# Designing a nanobody against a protein arginine phosphatase

The target is the low molecular weight protein arginine phosphatase from Candidatus Methanollivieraceae.

Target sequence: MPKSNHKKYKSILIVCSANTCRSPMAEAMLKKMIPDGIEIRSAGVSSIARNGGLMSLDARLALDDDEFYDEFFENFRTTSLRWHRDLIEQSDLILSMTREQKDKVLEFEEAKEKEVFTLKEFVRDDGSYKSSIFEDDISDPFGEDDSSYLRCREEIERCLKKVMEDVT

Starting nanobody, numbered sequentially along the chain: EVKLVESGGGLVQPGGSLRLSCAASGSTSSIDIMGWYRQTPGKQRDLVADILRDGDTEYGDSVKGRFTISRDNTKNTVYLQMNSLKPEDTAVYYCYGVSSSFKEYWGQGTQVTVSS

Co-folded model of the target and the binder:
């Protein structure tokens, strides 16, 4: 279980399904919280993840109206982890949005011996956890209304503030 | 259900060419992605190339410029044209399909051997 505030990470990989919504929002927010010293990237682990696609507009709109996020959105392109296993090798810490995605990352040989957690799992205080595996998931807002994207963003942001505290 | 059957594998000299085919049968109207993985002994499967129904393609870095994937939607068949083959391309090549509901289908594989 993750719990150490003393480990210095040089690179963090954030993973979701398609790399169009949850993980780009997380990458953008964490980069704003930690502007240098740690390489922060995101990728999609699903078979539908593509390279060179765009971040979801709904995901951009869930972030603050901010020049940093405008620039991020303009420059961001999706990455498929299945095509870029080198990202796993290059990363010190891998954080997924769901337990299913964590399990898919762990299927790669490159993930052997890597620290791989869900975002919620990583930020738990004492490392002990109770009950449902679904308590560790950040749900996919795709195809839902604007309020679902905002709730997703807020949930991710709460976790990332703890990530920043733990890794800085 | 969908069944995938590969053909076209074989033995070829370095620098040579082969063309793999994979025919899909059954409930094929839902297959959005078709493509190829390969596996060398002692290694995990590597994604080689895939192609969407609309013709959009992706390639692994080690095969870009040498391999070309194409798809005939009327025949439900995907092809992999492999040129400038290297000993490192020796592998079992598996046809792969993904439905619109994200269900995955696999062929049984065809051996490609590149050896002088």
């Amino acid at each position: 279980m993750p719990k150490s505030n003393h480990k210095k990470y040089k690179s963090i990989l954030i993973v979701c399904s398609a790399n169009t919504c949850r993980s780009p929002m997380a990458e953008a927010m964490l980069k704003k919280m930690i502007p240098d010293g740690i390489e922060i990237r995101s990728a999609g682990v699903s078979s539908i993840a593509r390279n060179g696609g765009l971040m979801s507009l709904d995901a951009r709109l869930a972030l603050d109206d901010d020049e940093f996020y405008d620039e991020f959105f303009e420059n961001f392109r999706t990455t498929s982890l299945r095509w870029h296993r080198d990202l796993i090798e290059q990363s010190d810490l891998i954080l997924s949005m769901t337990r299913e995605q964590k399990d898919k990352v762990l299927e790669f040989e490159e993930a052997k011996e890597k620290e791989v957690f869900t975002l919620k799992e990583f930020v738990r205080d004492d490392g002990s956890y109770k009950s449902s595996i679904f308590e560790d998931d950040i749900s996919d807002p795709f195809g839902e209304d604007d309020s679902s994207y905002l709730r997703c963003r807020e949930e991710i942001e709460r976790c990332l503030k703890k990530v920043m505290e733990d890794v800085t | 259900e969908v069944k995938l059957v590969e053909s076209g594998g074989g033995l070829v000299q370095p620098g040579g060419s082969l063309r793999l085919s994979c025919a899909a049968s059954g409930s094929t109207s839902s297959i959005d992605i078709m493509g190829w993985y390969r596996q060398t002994p002692g290694k995990q499967r590597d994604l080689v190339a895939d192609i969407l129904r609309d013709g959009d393609t992706e390639y692994g870095d080690s095969v870009k410029g040498r391999f070309t994937i194409s798809r005939d939607n009327t025949k439900n068949t995907v092809y992999l044209q492999m040129n400038s083959l290297k000993p490192e391309d020796t592998a079992v090549y598996y046809c792969y399909g993904v439905s619109s509901s994200f269900k995955e289908y696999w062929g049984q594989g065809t051996q490609v051997t590149v050896s002088s």

The structures and binding effects described here may be plausible, but all are computed and none is measured.

## Around the target's Arg50, Arg82 and Trp83

The first design makes the substitution Y96K in the nanobody's CDR3, and it ranks lower than the starting sequence, which serves as the template. Tyr96 only grazes the target's Ser47 and Arg82, yet with lysine there the complex cannot be modelled with confidence. A positive charge near Arg82 may be unwelcome, or the aromatic ring may help support the binder's own surface. Tyr96 stays.

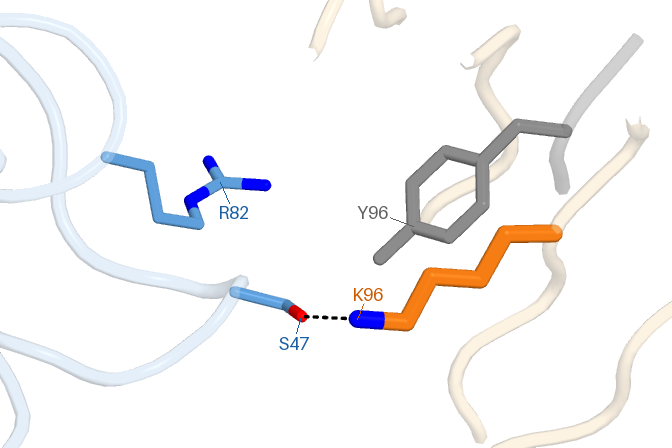
Y96K near the target's Ser47 and Arg82, with the old side chain in gray, the new one in orange and target residues in blue. Each close-up shows one of several predicted models, with close polar atoms joined by dashes; some don't hold up in repeat predictions, and the text doesn't count them.

D50R, in CDR2, is predicted to impair binding severely. The binder's Asp50 forms salt bridges with the target's Arg50 and Arg82, whereas the arginine design has no reliable binding pose. The substitution replaces a small negative group with a long positive one between like charges, so lost attraction, repulsion and crowding could all contribute. The template keeps its aspartate.

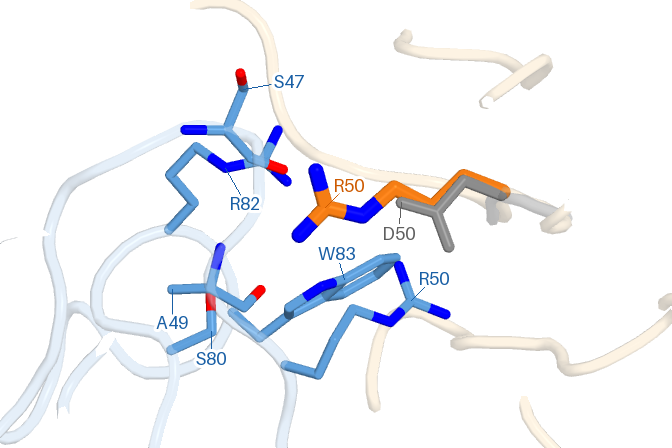
D50R laid onto the template's pose, among the target's Ser47, Arg50, Arg82 and Trp83.

Further along CDR2, E58F is expected to reduce affinity sharply. Glu58 lies against the target's Arg50, Asn51 and Trp83, forming a salt bridge with Arg50 and a hydrogen bond to the backbone of Asn51. Phenylalanine could in principle stack on arginine or tryptophan, but it cannot replace those polar bonds. No dependable pose emerges, and the substitution is dropped.

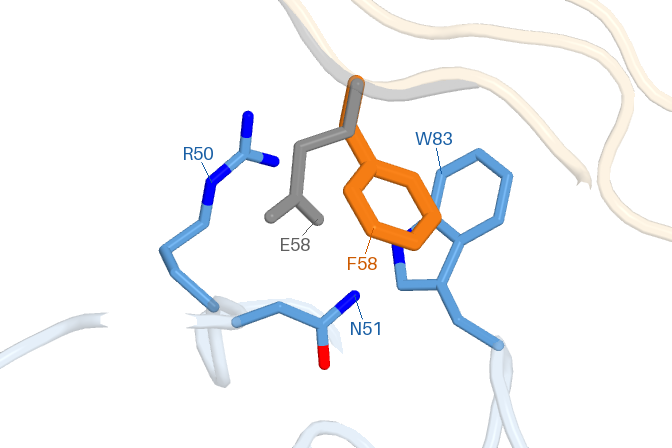
E58F laid onto the template's pose, beside the target's Arg50, Asn51 and Trp83.

E58L also ranks far lower than the template. Leucine is closer to glutamate in size, but it has no carboxylate to offer the target's Arg50 or the Asn51 backbone, and the placement of the binder is again uncertain. The bulk of a ring is therefore unlikely to be the whole problem at this position. Glu58 remains.

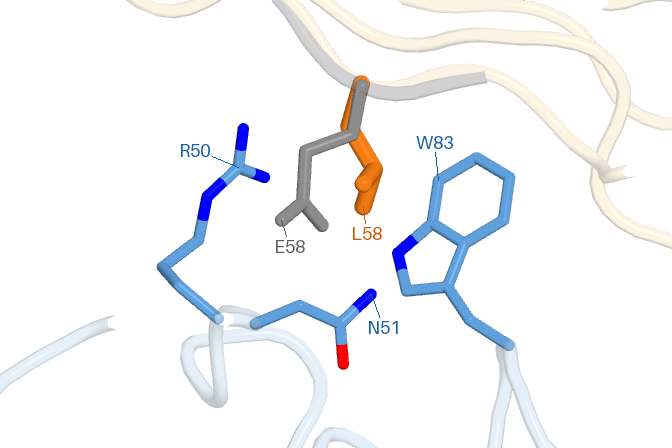
E58L superimposed on the template's pose, with the target's Arg50, Asn51 and Trp83.

The neighbouring substitution Y59F is predicted to be harmless, though no more than that. Both tyrosine and phenylalanine at this CDR2 position just brush the target's Trp83. They differ only by a hydroxyl group, which appears to contribute little here. With nothing gained, the template is unchanged.

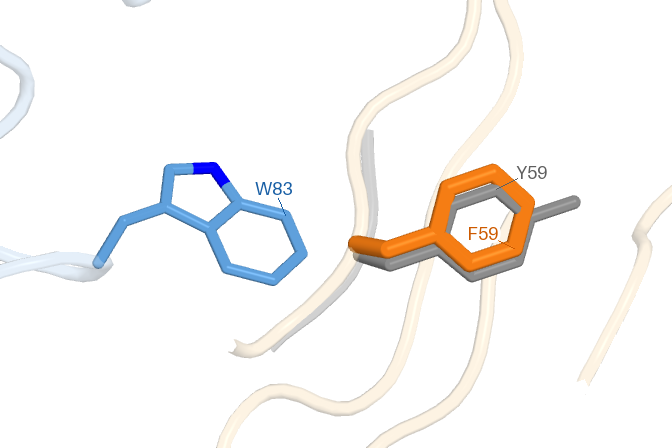
Y59F beside the target's Trp83.

With E58I, the design ranks lower. The drop is smaller than with phenylalanine or leucine, for reasons the contacts do not reveal, since this complex is also too uncertain to interpret. All three hydrophobic replacements give up the binder's salt bridge to the target's Arg50 and its hydrogen bond to Asn51. The simplest inference is that nonpolar contact cannot stand in for this carboxylate, and Glu58 is retained.

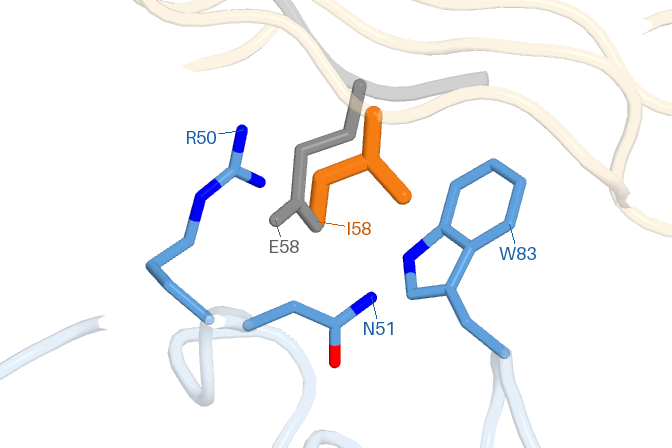
E58I near the target's Arg50, Asn51 and Trp83.

## The loop bearing the target's Ser47 and Ile48

In CDR1, I33L is expected to enhance affinity. The binder's Ile33 makes only glancing contact with the target's Ser47 and Ile48, while Leu33 settles against Ile48. The two side chains have the same atoms, but leucine branches one carbon further from the backbone. That shape probably brings its methyl groups to where they can cover the hydrophobic Ile48. This design becomes the template.

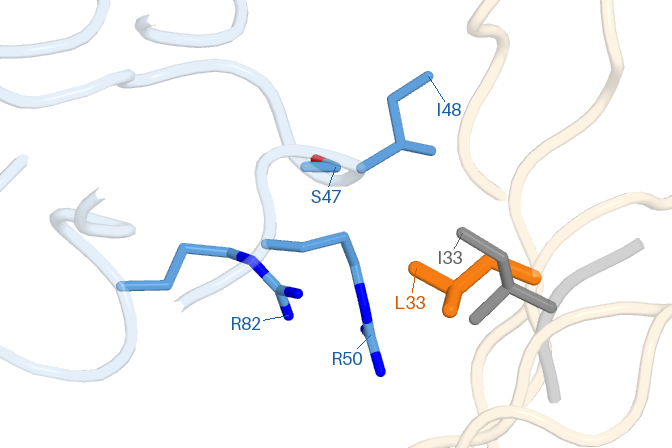
I33L with the target's Ser47, Ile48, Arg50 and Arg82.

Adding F102L in CDR3 is predicted to improve binding further. Phe102 already rests on the target's Ile48, and Leu102 does the same, so the contacts alone do not explain the gain. A smaller, more flexible aliphatic group may fit against isoleucine more comfortably than a flat ring does. The template now carries I33L/F102L.

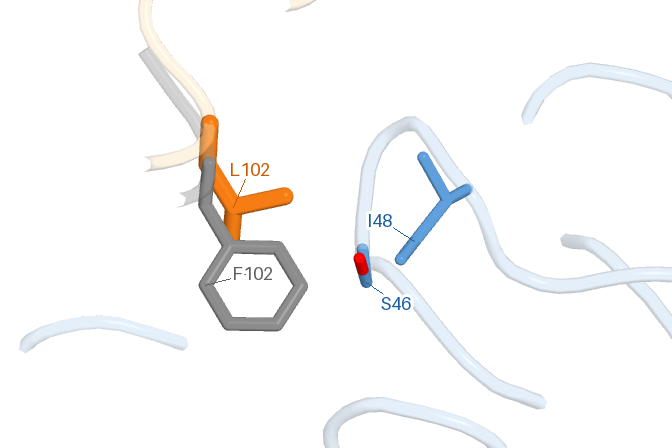
F102L next to the target's Ser46 and Ile48.

On this template, Y96R is predicted to be very harmful. The binder's Tyr96 is now modelled with a hydrogen bond to the target's Arg82, and the arginine design cannot be placed convincingly on the target. Like lysine, arginine removes the phenolic ring and brings positive charge toward a positive patch. These designs cannot separate the two effects, and Tyr96 is kept.

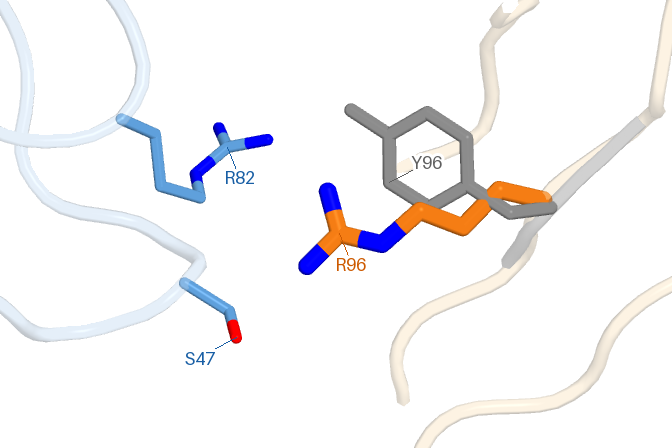
Y96R laid onto the template's pose, near the target's Ser47 and Arg82.

Back in CDR1, L33V ranks lower. Where Leu33 sits against the target's Ile48, the shorter valine only skims Ser47 and Ile48, much as the original isoleucine does. Valine and isoleucine both branch at the beta carbon, close to the backbone. Taken together, they suggest that this position needs its hydrophobic bulk further out, so Leu33 stays in the template.

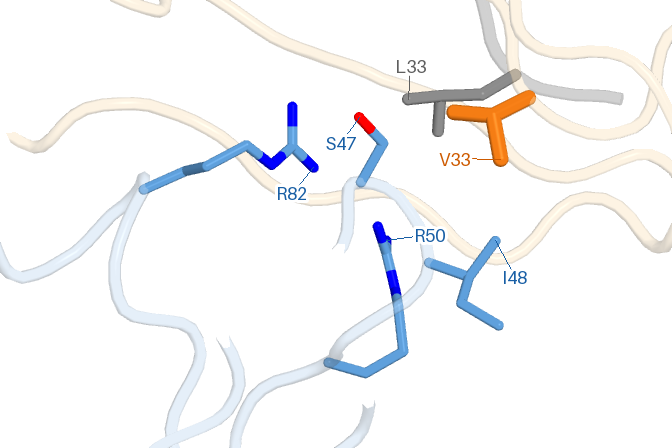
L33V with the target's Ser47, Ile48, Arg50 and Arg82.

## The basic patch and the edge of its neighbouring loop

A large loss of affinity is expected from D50I. In the current template, the binder's Asp50 lies against the target's Trp83 as well as pairing with Arg50 and Arg82. Isoleucine might suit the tryptophan, but it leaves the arginines without their acidic partner, and the model finds no trustworthy pose. Since isoleucine is neutral, charge repulsion is evidently not required for a poor result here. Asp50 is retained.

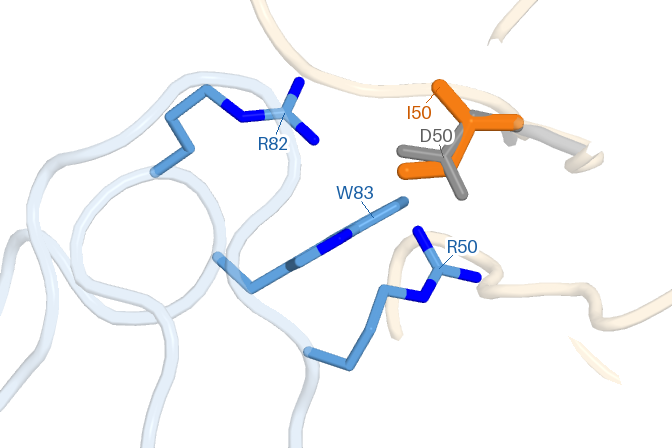
D50I superimposed on the template's pose, among the target's Arg50, Arg82 and Trp83.

The CDR1 substitution D32E is predicted to be helpful. Asp32 has no consistent contact with the target, and glutamate, longer by one methylene, just reaches Ile48. Elsewhere, the binder's Asp50 gains a hydrogen bond to the target's Trp83. So light a touch on Ile48 hardly accounts for the improvement, which may instead come from a small adjustment in how the binder sits. The template becomes D32E/I33L/F102L.

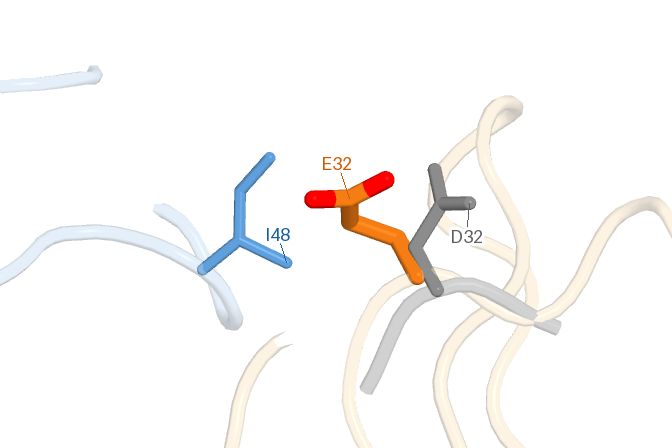
D32E near the target's Ile48.

L52W, in CDR2, is expected to reduce affinity. Leu52 rests against the target's Arg50, and the larger tryptophan contacts both Arg50 and Ile48. The binder also gains a salt bridge from Asp54 to Arg50 and a contact between Gln44 and the target's Glu109. However, the binder's Asp50 and Glu58 lose their salt bridges to Arg50, and Glu58 no longer lies against it. The indole ring seems to draw or push this arginine away from its established partners, a cost that the new contacts do not repay. Leu52 stays.

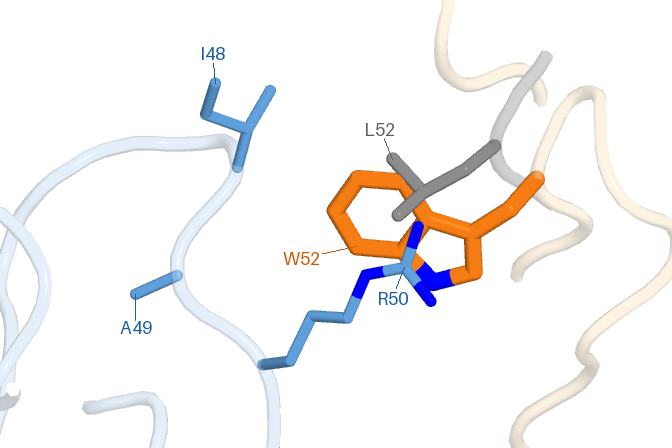
L52W beside the target's Ile48, Ala49 and Arg50.

The design with Y96P ranks far lower. In this template Tyr96 hydrogen-bonds to the target's Ser47, whereas proline has no lasting contact and the binder shifts on the target. The hydrogen bond from the binder's Asp50 to Trp83 disappears, as does the contact between its Val98 and Ile48. Proline lacks a backbone NH and may distort the strand leading into CDR3. With lysine, arginine and proline all ranking lower, the tyrosine itself probably matters, although its modelled partner varies between templates. It is kept.

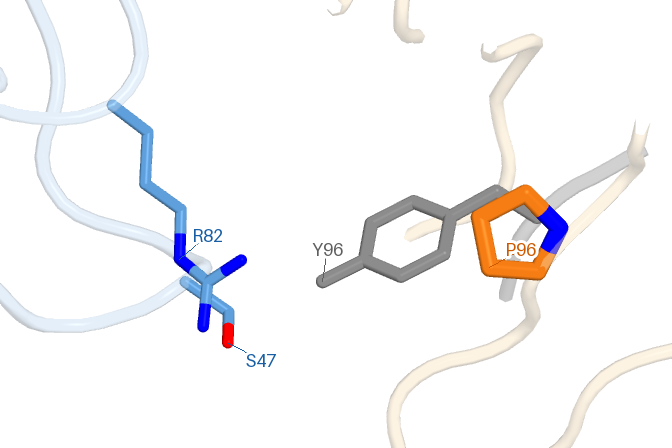
Y96P near the target's Ser47 and Arg82.

D50N is predicted to impair binding greatly. The binder's Asp50 here combines salt bridges to the target's Arg50 and Arg82 with a hydrogen bond and close contact to Trp83. Asparagine has nearly the same shape and can still form hydrogen bonds, yet it yields no credible pose. This makes it the most informative substitution at the position: alongside arginine and isoleucine, it points to the negative charge as the feature that counts. The template keeps Asp50.

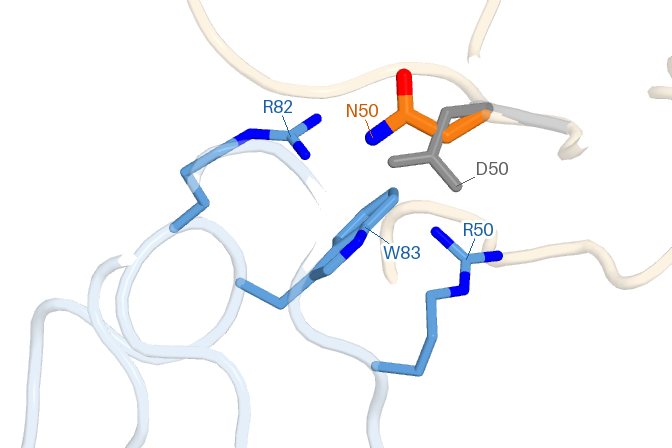
D50N laid onto the template's pose, with the target's Arg50, Arg82 and Trp83.

In CDR3, V98I is predicted to be harmful. Val98 nestles against the target's Ser47 and Ile48, and isoleucine contacts the same residues, so the contacts give no clear reason for the loss. The extra methyl group may crowd a space that valine already fills. Val98 remains.

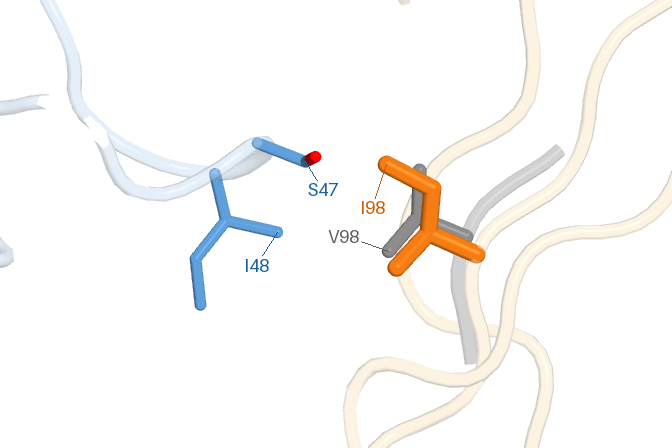
V98I against the target's Ser47 and Ile48.

## The interface as a whole

The best design carries D32E/I33L/F102L. It ranks far higher than the starting nanobody, and its interface is modelled with confidence.

Final sequence: EVKLVESGGGLVQPGGSLRLSCAASGSTSSIELMGWYRQTPGKQRDLVADILRDGDTEYGDSVKGRFTISRDNTKNTVYLQMNSLKPEDTAVYYCYGVSSSLKEYWGQGTQVTVSS

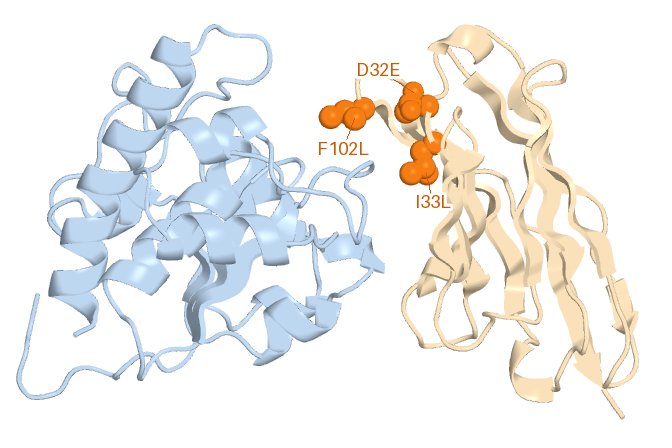
The final complex, with the target in pale blue, the binder in pale orange and the side chains that differ from the start as orange spheres.

The predictions favor a binder that meets the target's Arg50 and Arg82 with acidic side chains. The binder's Asp50 pairs with these arginines and hydrogen-bonds to Trp83, while Glu58 engages Arg50, Asn51 and Trp83. Asp56 adds a salt bridge to Arg50, and Leu52 lies against that arginine without disturbing its partners.

Around the target's Ile48, the predictions favor aliphatic side chains of well-matched shape: leucine at binder positions 33 and 102, and valine at 98. Glutamate is preferred to aspartate at 32, perhaps for an indirect reason. The binder's Tyr96 and Glu104 hydrogen-bond to the adjacent Ser47.

The nanobody's framework covers the target's helical residues. Tyr37 hydrogen-bonds to Arg82, Leu47 rests on Arg82 and Trp83, and Asp46 forms a salt bridge with Arg85. Gln44 and the backbone of Arg45 also hydrogen-bond to Arg85, and Gln44 reaches the target's Glu110. No design varies these positions, so their ideal side chains are unknown.

The changes to avoid, according to the predictions, are removing the negative charge at binder position 50 or 58, replacing Tyr96 with a basic residue or proline, placing a beta-branched residue at 33, and enlarging Leu52 to tryptophan or Val98 to isoleucine.